Designing a minibinder for a Mytilus peptidase A1 domain-containing protein

A binder at this site had to satisfy the backbone of a target strand and cover hydrophobic side chains while accommodating the charged groups among them. The target was a peptidase A1 domain-containing protein from Mytilus, possibly just one domain of it, and the minibinder had 94 residues. All structures and outcomes here were computed, and no binding was measured.

Target sequence: MEGSLGLSMGYQIQAKGYETEALFQMAFDVKGKRKSMLGEGRTNGIPLKTHEIDDYAAGKKYTLTNGKCVITVLKTEMIYCIPSDAKLLMSTFFGYGDMKIDIDMYLFSYNGANTTMSVTKDSCVPVSQHIVFPNVFIDLGYMGMTSGIRNTTVFNIPKPCQKISAMDRASHEQNDVDHLGHRRHTPLIF

Starting binder: MSVILYSEIFDSPLFFIDGKIFPLDELAREVIDKALNGEPVDKDVLEAFKNFPDEEIWMQLDDGQIIEYKKEGNKLRLYVFDDDGDYFYVEIEI

The predicted pose of the binder on its target:
Amino acid sequence: MEGSLGLSMGYQIQAKGYETEALFQMAFDVKGKRKSMLGEGRTNGIPLKTHEIDDYAAGKKYTLTNGKCVITVLKTEMIYCIPSDAKLLMSTFFGYGDMKIDIDMYLFSYNGANTTMSVTKDSCVPVSQHIVFPNVFIDLGYMGMTSGIRNTTVFNIPKPCQKISAMDRASHEQNDVDHLGHRRHTPLIF
Amino acid sequence: MSVILYSEIFDSPLFFIDGKIFPLDELAREVIDKALNGEPVDKDVLEAFKNFPDEEIWMQLDDGQIIEYKKEGNKLRLYVFDDDGDYFYVEIEI
Repeated sequence: MEGSLGLSMGYQIQAKGYETEALFQMAFDVKGKRKSMLGEGRTNGIPLKTHEIDDYAAGKKYTLTNGKCVITVLKTEMIYCIPSDAKLLMSTFFGYGDMKIDIDMYLFSYNGANTTMSVTKDSCVPVSQHIVFPNVFIDLGYMGMTSGIRNTTVFNIPKPCQKISAMDRASHEQNDVDHLGHRRHTPLIF
Repeated sequence: MSVILYSEIFDSPLFFIDGKIFPLDELAREVIDKALNGEPVDKDVLEAFKNFPDEEIWMQLDDGQIIEYKKEGNKLRLYVFDDDGDYFYVEIEI
């Protein structure tokens, strides 16, 4: 499944407000257990370019923003639809007149965030999402959602992230042999 | 709960813990610098890391340096990598 995603996000850091507006191309591969978001926008008028890849099979999340890679561990399973403990708020429709799509709106808590999410009734295709943390809000609009993925290269790990992944493998192999670090270097222990 | 966000202004992964925001790269550099100089880490920095989740994070910094943050319970390791993939690490108990 692939489509477009509009993002509006507001947050505060040390009492200073930030506002991000962005547009992404999204790909969601349920069989491959992976997600890709590639797009650009602005934070307080400053250009932002980012590519996020969630690889649930490898348990890794790759985020390349303005040429810098961050890698984090994914410890959760990929969510395909609404969590089982979600509360149905209402059933309604999107559209007007003879051009309608039935939707369900759900409320749930995920990782401490209050989330309202609307999906299509029969296929659980995302329509909208609103996420609230302390000092953070995120609004998401899903558009142009289609079945299939035309170009799977959107899941290719960016080169800056590949360099880090090679180092991660090396450090973990040494840690299995020597819990104090690798043998070629003297660790600093305090 | 923690949320990891990238901010162009801080150029670092950010943790949201109890309504506070913590730039991980600044805290990591403090620990590394203190350890390399044989100095004790500031008590406020240790307390901040105590509240961080058990996570493994890789960061590329502005100078191209790569740092691996790894926390398991009360143990914190910070790995510093060179361009060849050779590394040293600092370990502290928090």

The first variant changed Y to I at position 87 and V to W at position 90. Binder Y87 had rested on target S171 and made a backbone hydrogen bond to H185, while binder V90 lay against target L188 and F190. Predicted binding was weaker than for the start. The binder could not be placed reliably, leaving the cause uncertain.

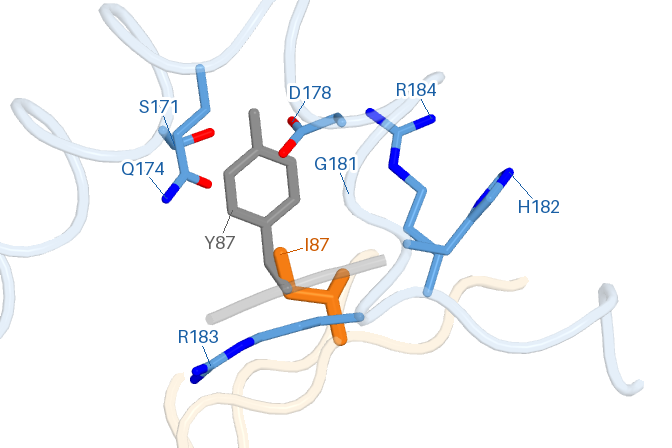
Y to I at position 87 near target S171, Q174 and R184, with the old side chain gray, the new one orange and target residues blue. Dashes in these pictures mark polar contacts in a single prediction; only those that persist from model to model count as bonds in the text.

Again from the start, F to A at position 16 was paired with D to A at position 62. The ring had contacted target V136, and the loop aspartate had formed a salt bridge with target K68. Computed binding went down. No dependable arrangement emerged, but alanine probably replaced neither the hydrophobic surface nor the charge.

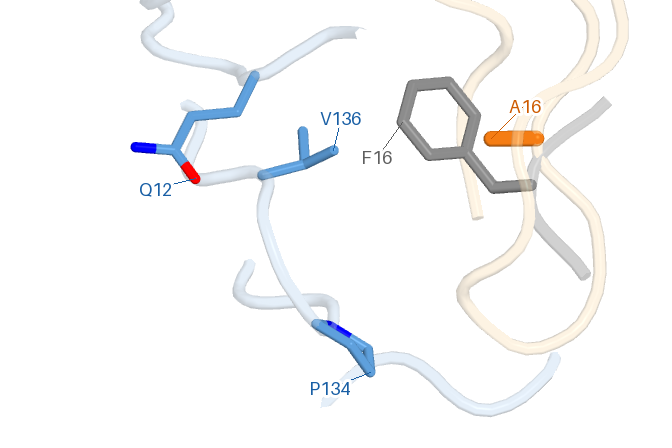
F to A at position 16, overlaid on the earlier pose, with target Q12, P134 and V136.

G to Q at position 19, a loop site without lasting target contact, came with Y to P at position 87, the strand residue beside target S171 and H185. The pair was predicted to diminish binding. The new contacts were unclear, though proline lacks a backbone NH and may have disturbed the strand.

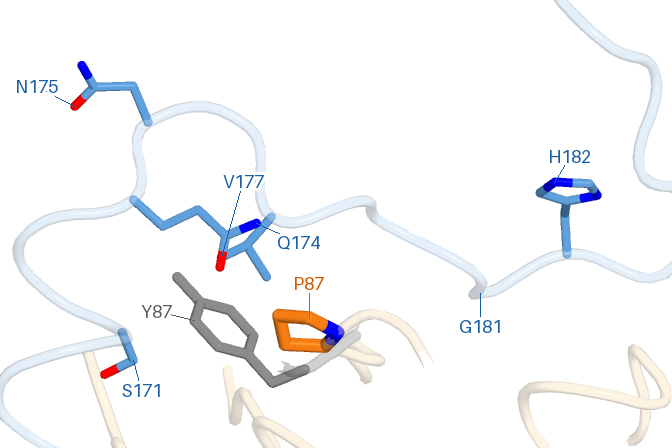
Y to P at position 87, with target S171, Q174 and N175.

Another variant combined Y to F at position 6, which touched target T65, with W to S at position 58. Binder W58 had paired its backbone with target I71 and nestled against target I71, I164, M167 and D168. Predicted binding was far weaker. The complex was poorly defined; losing the broad indole surface seemed a likelier cause than losing a hydroxyl, although neither was tested alone.

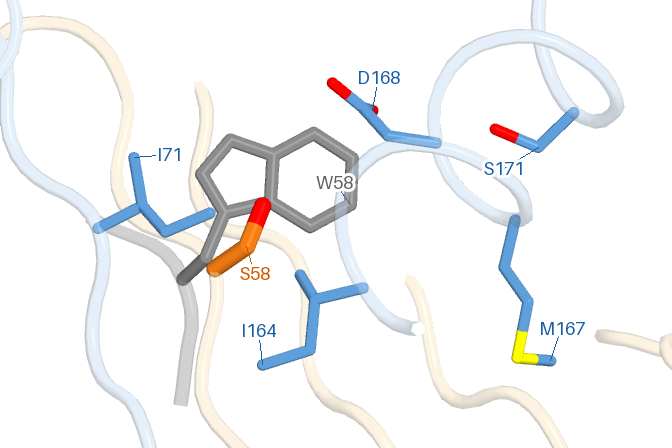
W to S at position 58, with target I71, I164, M167 and D168.

E to D at position 68 and F to L at position 81 altered neighboring strands. The glutamate had hydrogen-bonded to target S171 close to the like-charged D168, and the phenylalanine had covered target M167 and S171. Computed binding went down sharply, with no trustworthy placement. The smaller side chains may have lost their reach while an unfavorable charge remained.

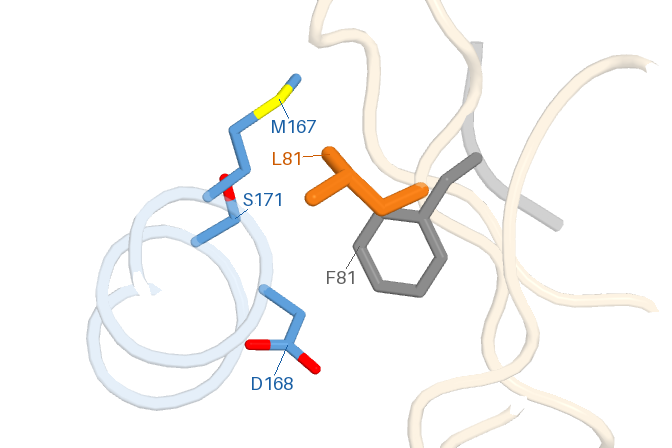
F to L at position 81, with target M167, D168 and S171.

Next came I to N at position 57 and D to N at position 82. The isoleucine had leaned on target T72, whereas the aspartate only grazed target M167. These mutations were predicted to diminish binding greatly. Contacts could not be assigned, but asparagine is polar and less suited to strands, so it may have unsettled the segment beside binder W58.

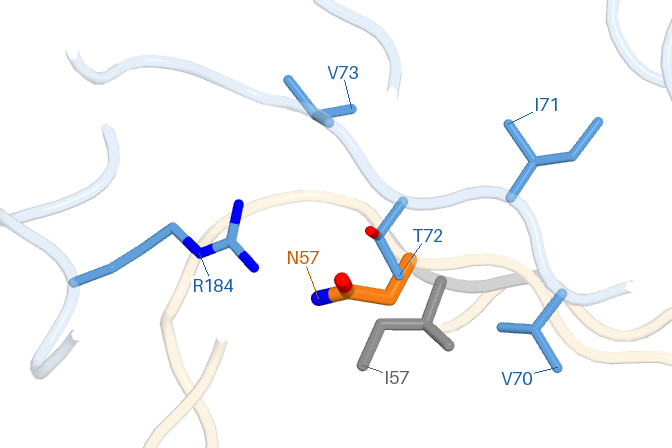
I to N at position 57, with target V70, I71, T72 and V73.

I to T at position 21 and I to V at position 57 trimmed side chains that had met target I13 and T72, respectively. Computed binding went down, and the start remained the best design so far. The binding geometry was uncertain, though reduced hydrophobic coverage at either site was a plausible cause.

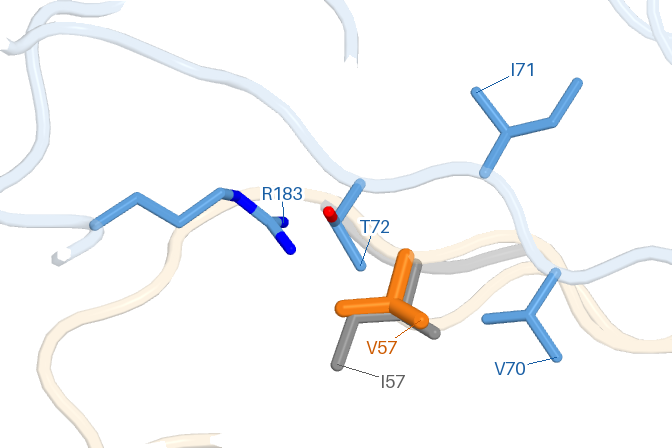
I to V at position 57, with target V70, I71 and T72.

E to S at position 55 was tried with E to K at position 68. The first glutamate had skimmed target V73, and the second had bonded to target S171 near D168. Predicted binding was stronger, making this the best design so far. The binder shifted, with its S55 just reaching target K75, its K68 lightly touching target D168, S171 and H172, and its F88 settling on target L188. With such light contacts at the mutated sites, a switch from repulsion to attraction near target D168 was a reasonable explanation.

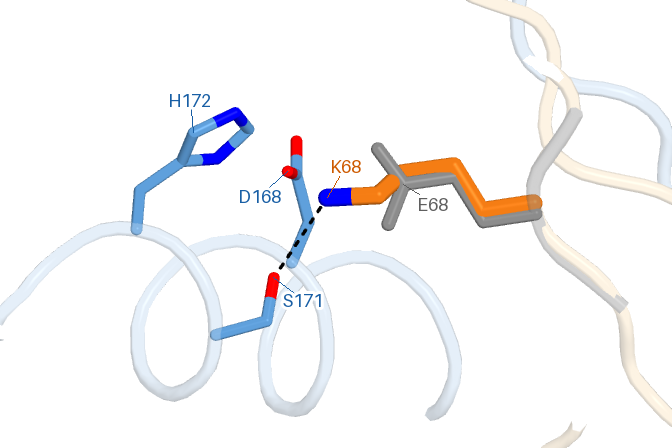
E to K at position 68, with target D168, S171 and H172.

That design then received D to L at position 18 and E to W at position 56. The aspartate had brushed target N111; the glutamate had shared a backbone hydrogen bond with target V73 and sat near target D168. Computed binding went down steeply, and no reliable pose remained. Tryptophan may have crowded the paired strands, outweighing any benefit from removing an acid.

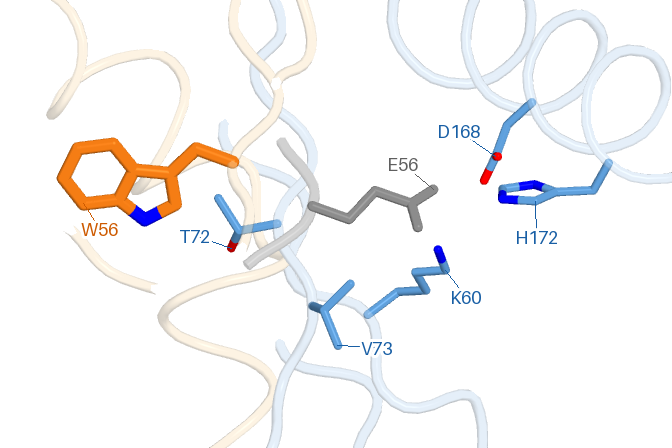
E to W at position 56, overlaid on the earlier pose, with target V73, D168 and H172.

L to V at position 36 accompanied S to Y at position 55. The helix leucine had made glancing contact with target L188 and F190, as had the serine with target K75. Predicted binding was weaker. Valine kept the same faint contacts and tyrosine lay more fully against target K75, so the contacts did not explain the loss.

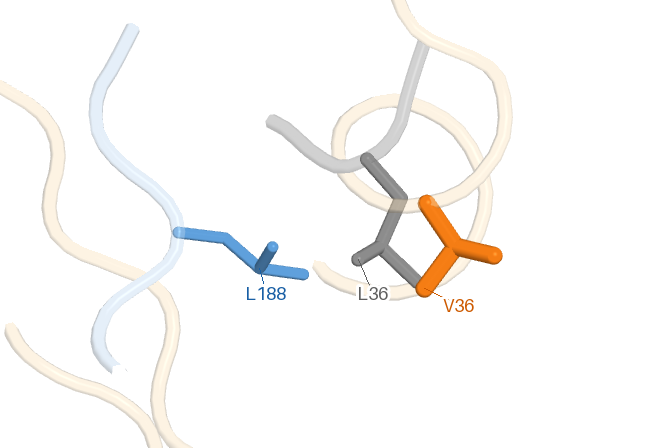
L to V at position 36, with target L188.

Within one binder loop, D to G at position 11 was combined with S to A at position 12. The aspartate by now only grazed target K68, and the serine had no consistent partner. The pair was predicted to boost binding and was carried forward. Glycine lightly touched target T65 and K68, while alanine remained unengaged. As the binder moved, its E8 traded target I46 for T63, and its A35 and D54 lost target F190 and K75, respectively. Greater backbone freedom may have let the loop settle more comfortably.

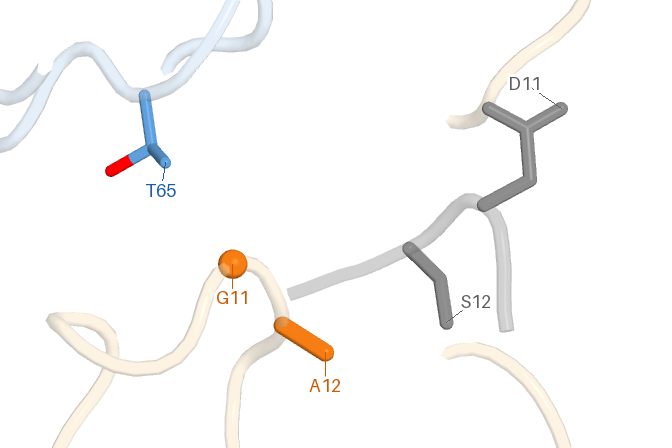
D to G at position 11 and S to A at position 12, with target T65 and the old binder overlaid on the new pose.

I to V at position 21 was then joined with I to N at position 57. These isoleucines had rested on target Y18 and T72, respectively. Predicted binding was far weaker, and both were left unchanged in the best design so far. The variant had no clear placement, but the result again suggested that asparagine suited this strand poorly.

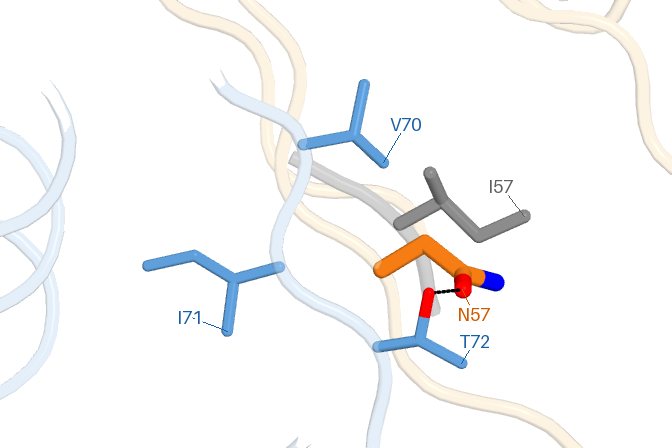
I to N at position 57, with target V70, I71 and T72.

In the binder's first strand, L to Y at position 5 came with S to L at position 7. The original leucine had rested on target F133, and the serine had no stable contact. Computed binding went up, and this became the best design so far. Binder Y5 lay against target N135 and V136, and binder L7 brushed target F133 and V136. In the shifted pose, binder I9 gained target I13 and binder F10 gained target F24 and L48, while binder E8 and P13 lost target T63 and V70, respectively. Better seating of the hydrophobic loop residues may have contributed.

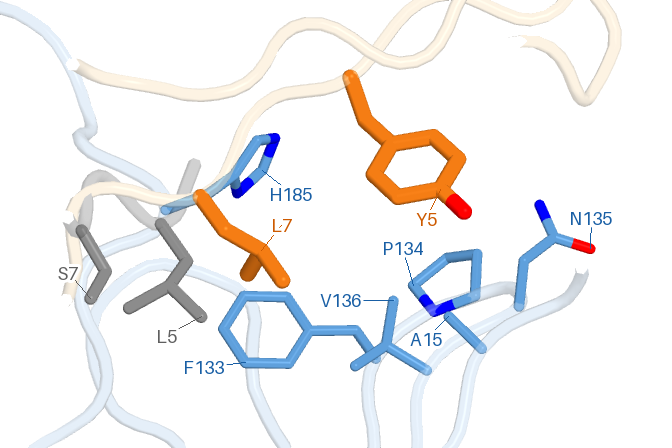
L to Y at position 5 and S to L at position 7, with target F133, N135 and V136 and the old binder overlaid on the new pose.

Y to L at position 5 was paired with D to P at position 54. The tyrosine had covered target N135 and V136, and the loop aspartate no longer had a regular partner. The pair was predicted to diminish binding greatly. Leucine met target F133 and V136, and proline met target T72. Despite some new contacts from binder positions 8 to 10, binder I9 left target I13 and binder D83 lost its salt bridge to target K163. Either the missing ring or a stiffer loop could have been responsible.

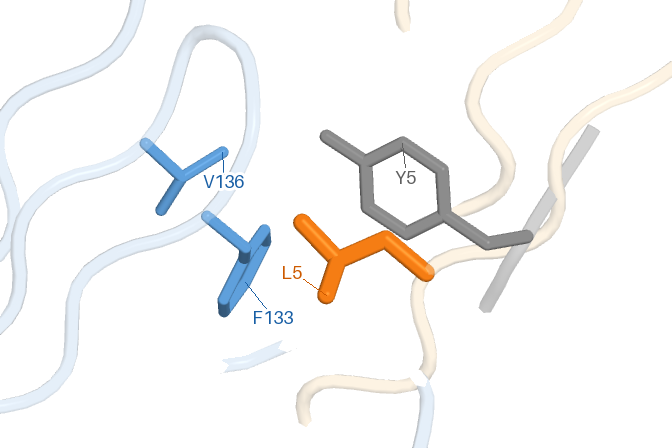
Y to L at position 5, with target F133 and V136 and the old binder overlaid on the new pose.

E to D at position 8 came with K to T at position 68. The glutamate had just reached target K61, and the lysine had skimmed target S171. Computed binding went down sharply. Neither new residue kept a target contact, and the binder shifted: its F10 gained target A22, but its W58 and D62 no longer nestled against target I71 and K68, respectively. Losing the positive charge near target D168 may have mattered, though the two mutations were not separated.

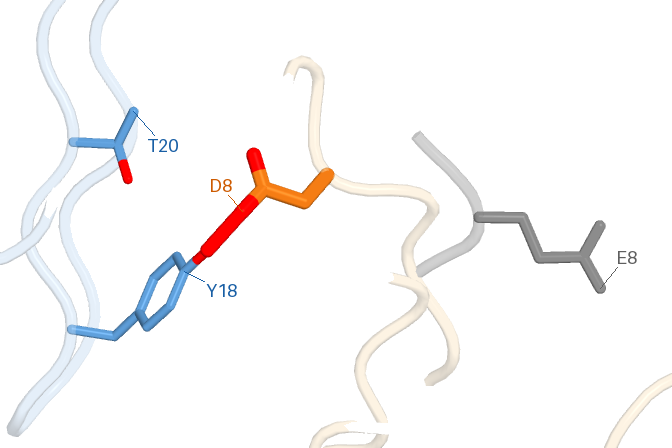
E to D at position 8, with target Y18 and T20 and the old binder overlaid on the new pose.

The best design overall carried Y5, L7, G11, A12, S55 and K68, and its predicted binding was far stronger than that of the start.

Final binder: MSVIYYLEIFGAPLFFIDGKIFPLDELAREVIDKALNGEPVDKDVLEAFKNFPDSEIWMQLDDGQIIKYKKEGNKLRLYVFDDDGDYFYVEIEI

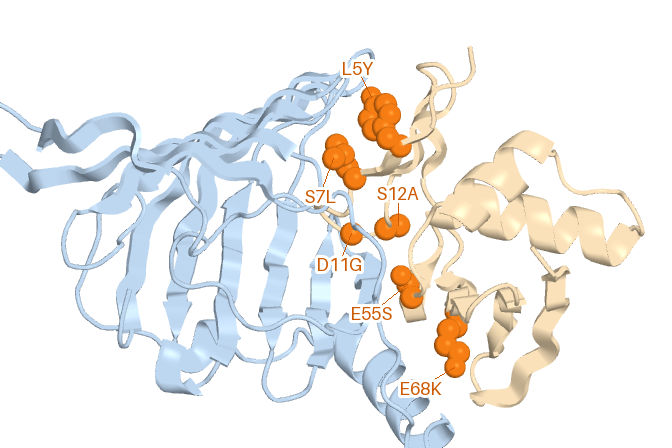
The final complex, with the target pale blue, the binder pale orange and side chains that differ from the start as orange spheres.

The predictions favored a binder strand whose positions 56, 58 and 60 paired with the backbone of target V73, I71 and C69. They favored isoleucine at binder position 57, and tryptophan at 58 covering target I164 and M167 alongside binder I66. Hydrophobic side chains at binder positions 9, 10, 14, 16 and 21 covered the surface around target Y11, I13, Y18 and F24, with binder Y5 beside target V136. Acids at binder positions 62 and 83 met target K68 and K163, while lysine appeared to suit position 68. Because mutations came in pairs, individual preferences remained inferences, but the predictions argued against shrinking the aromatics at 16, 58 or 81, placing asparagine at 57 or tryptophan at 56, and keeping an acid at 68.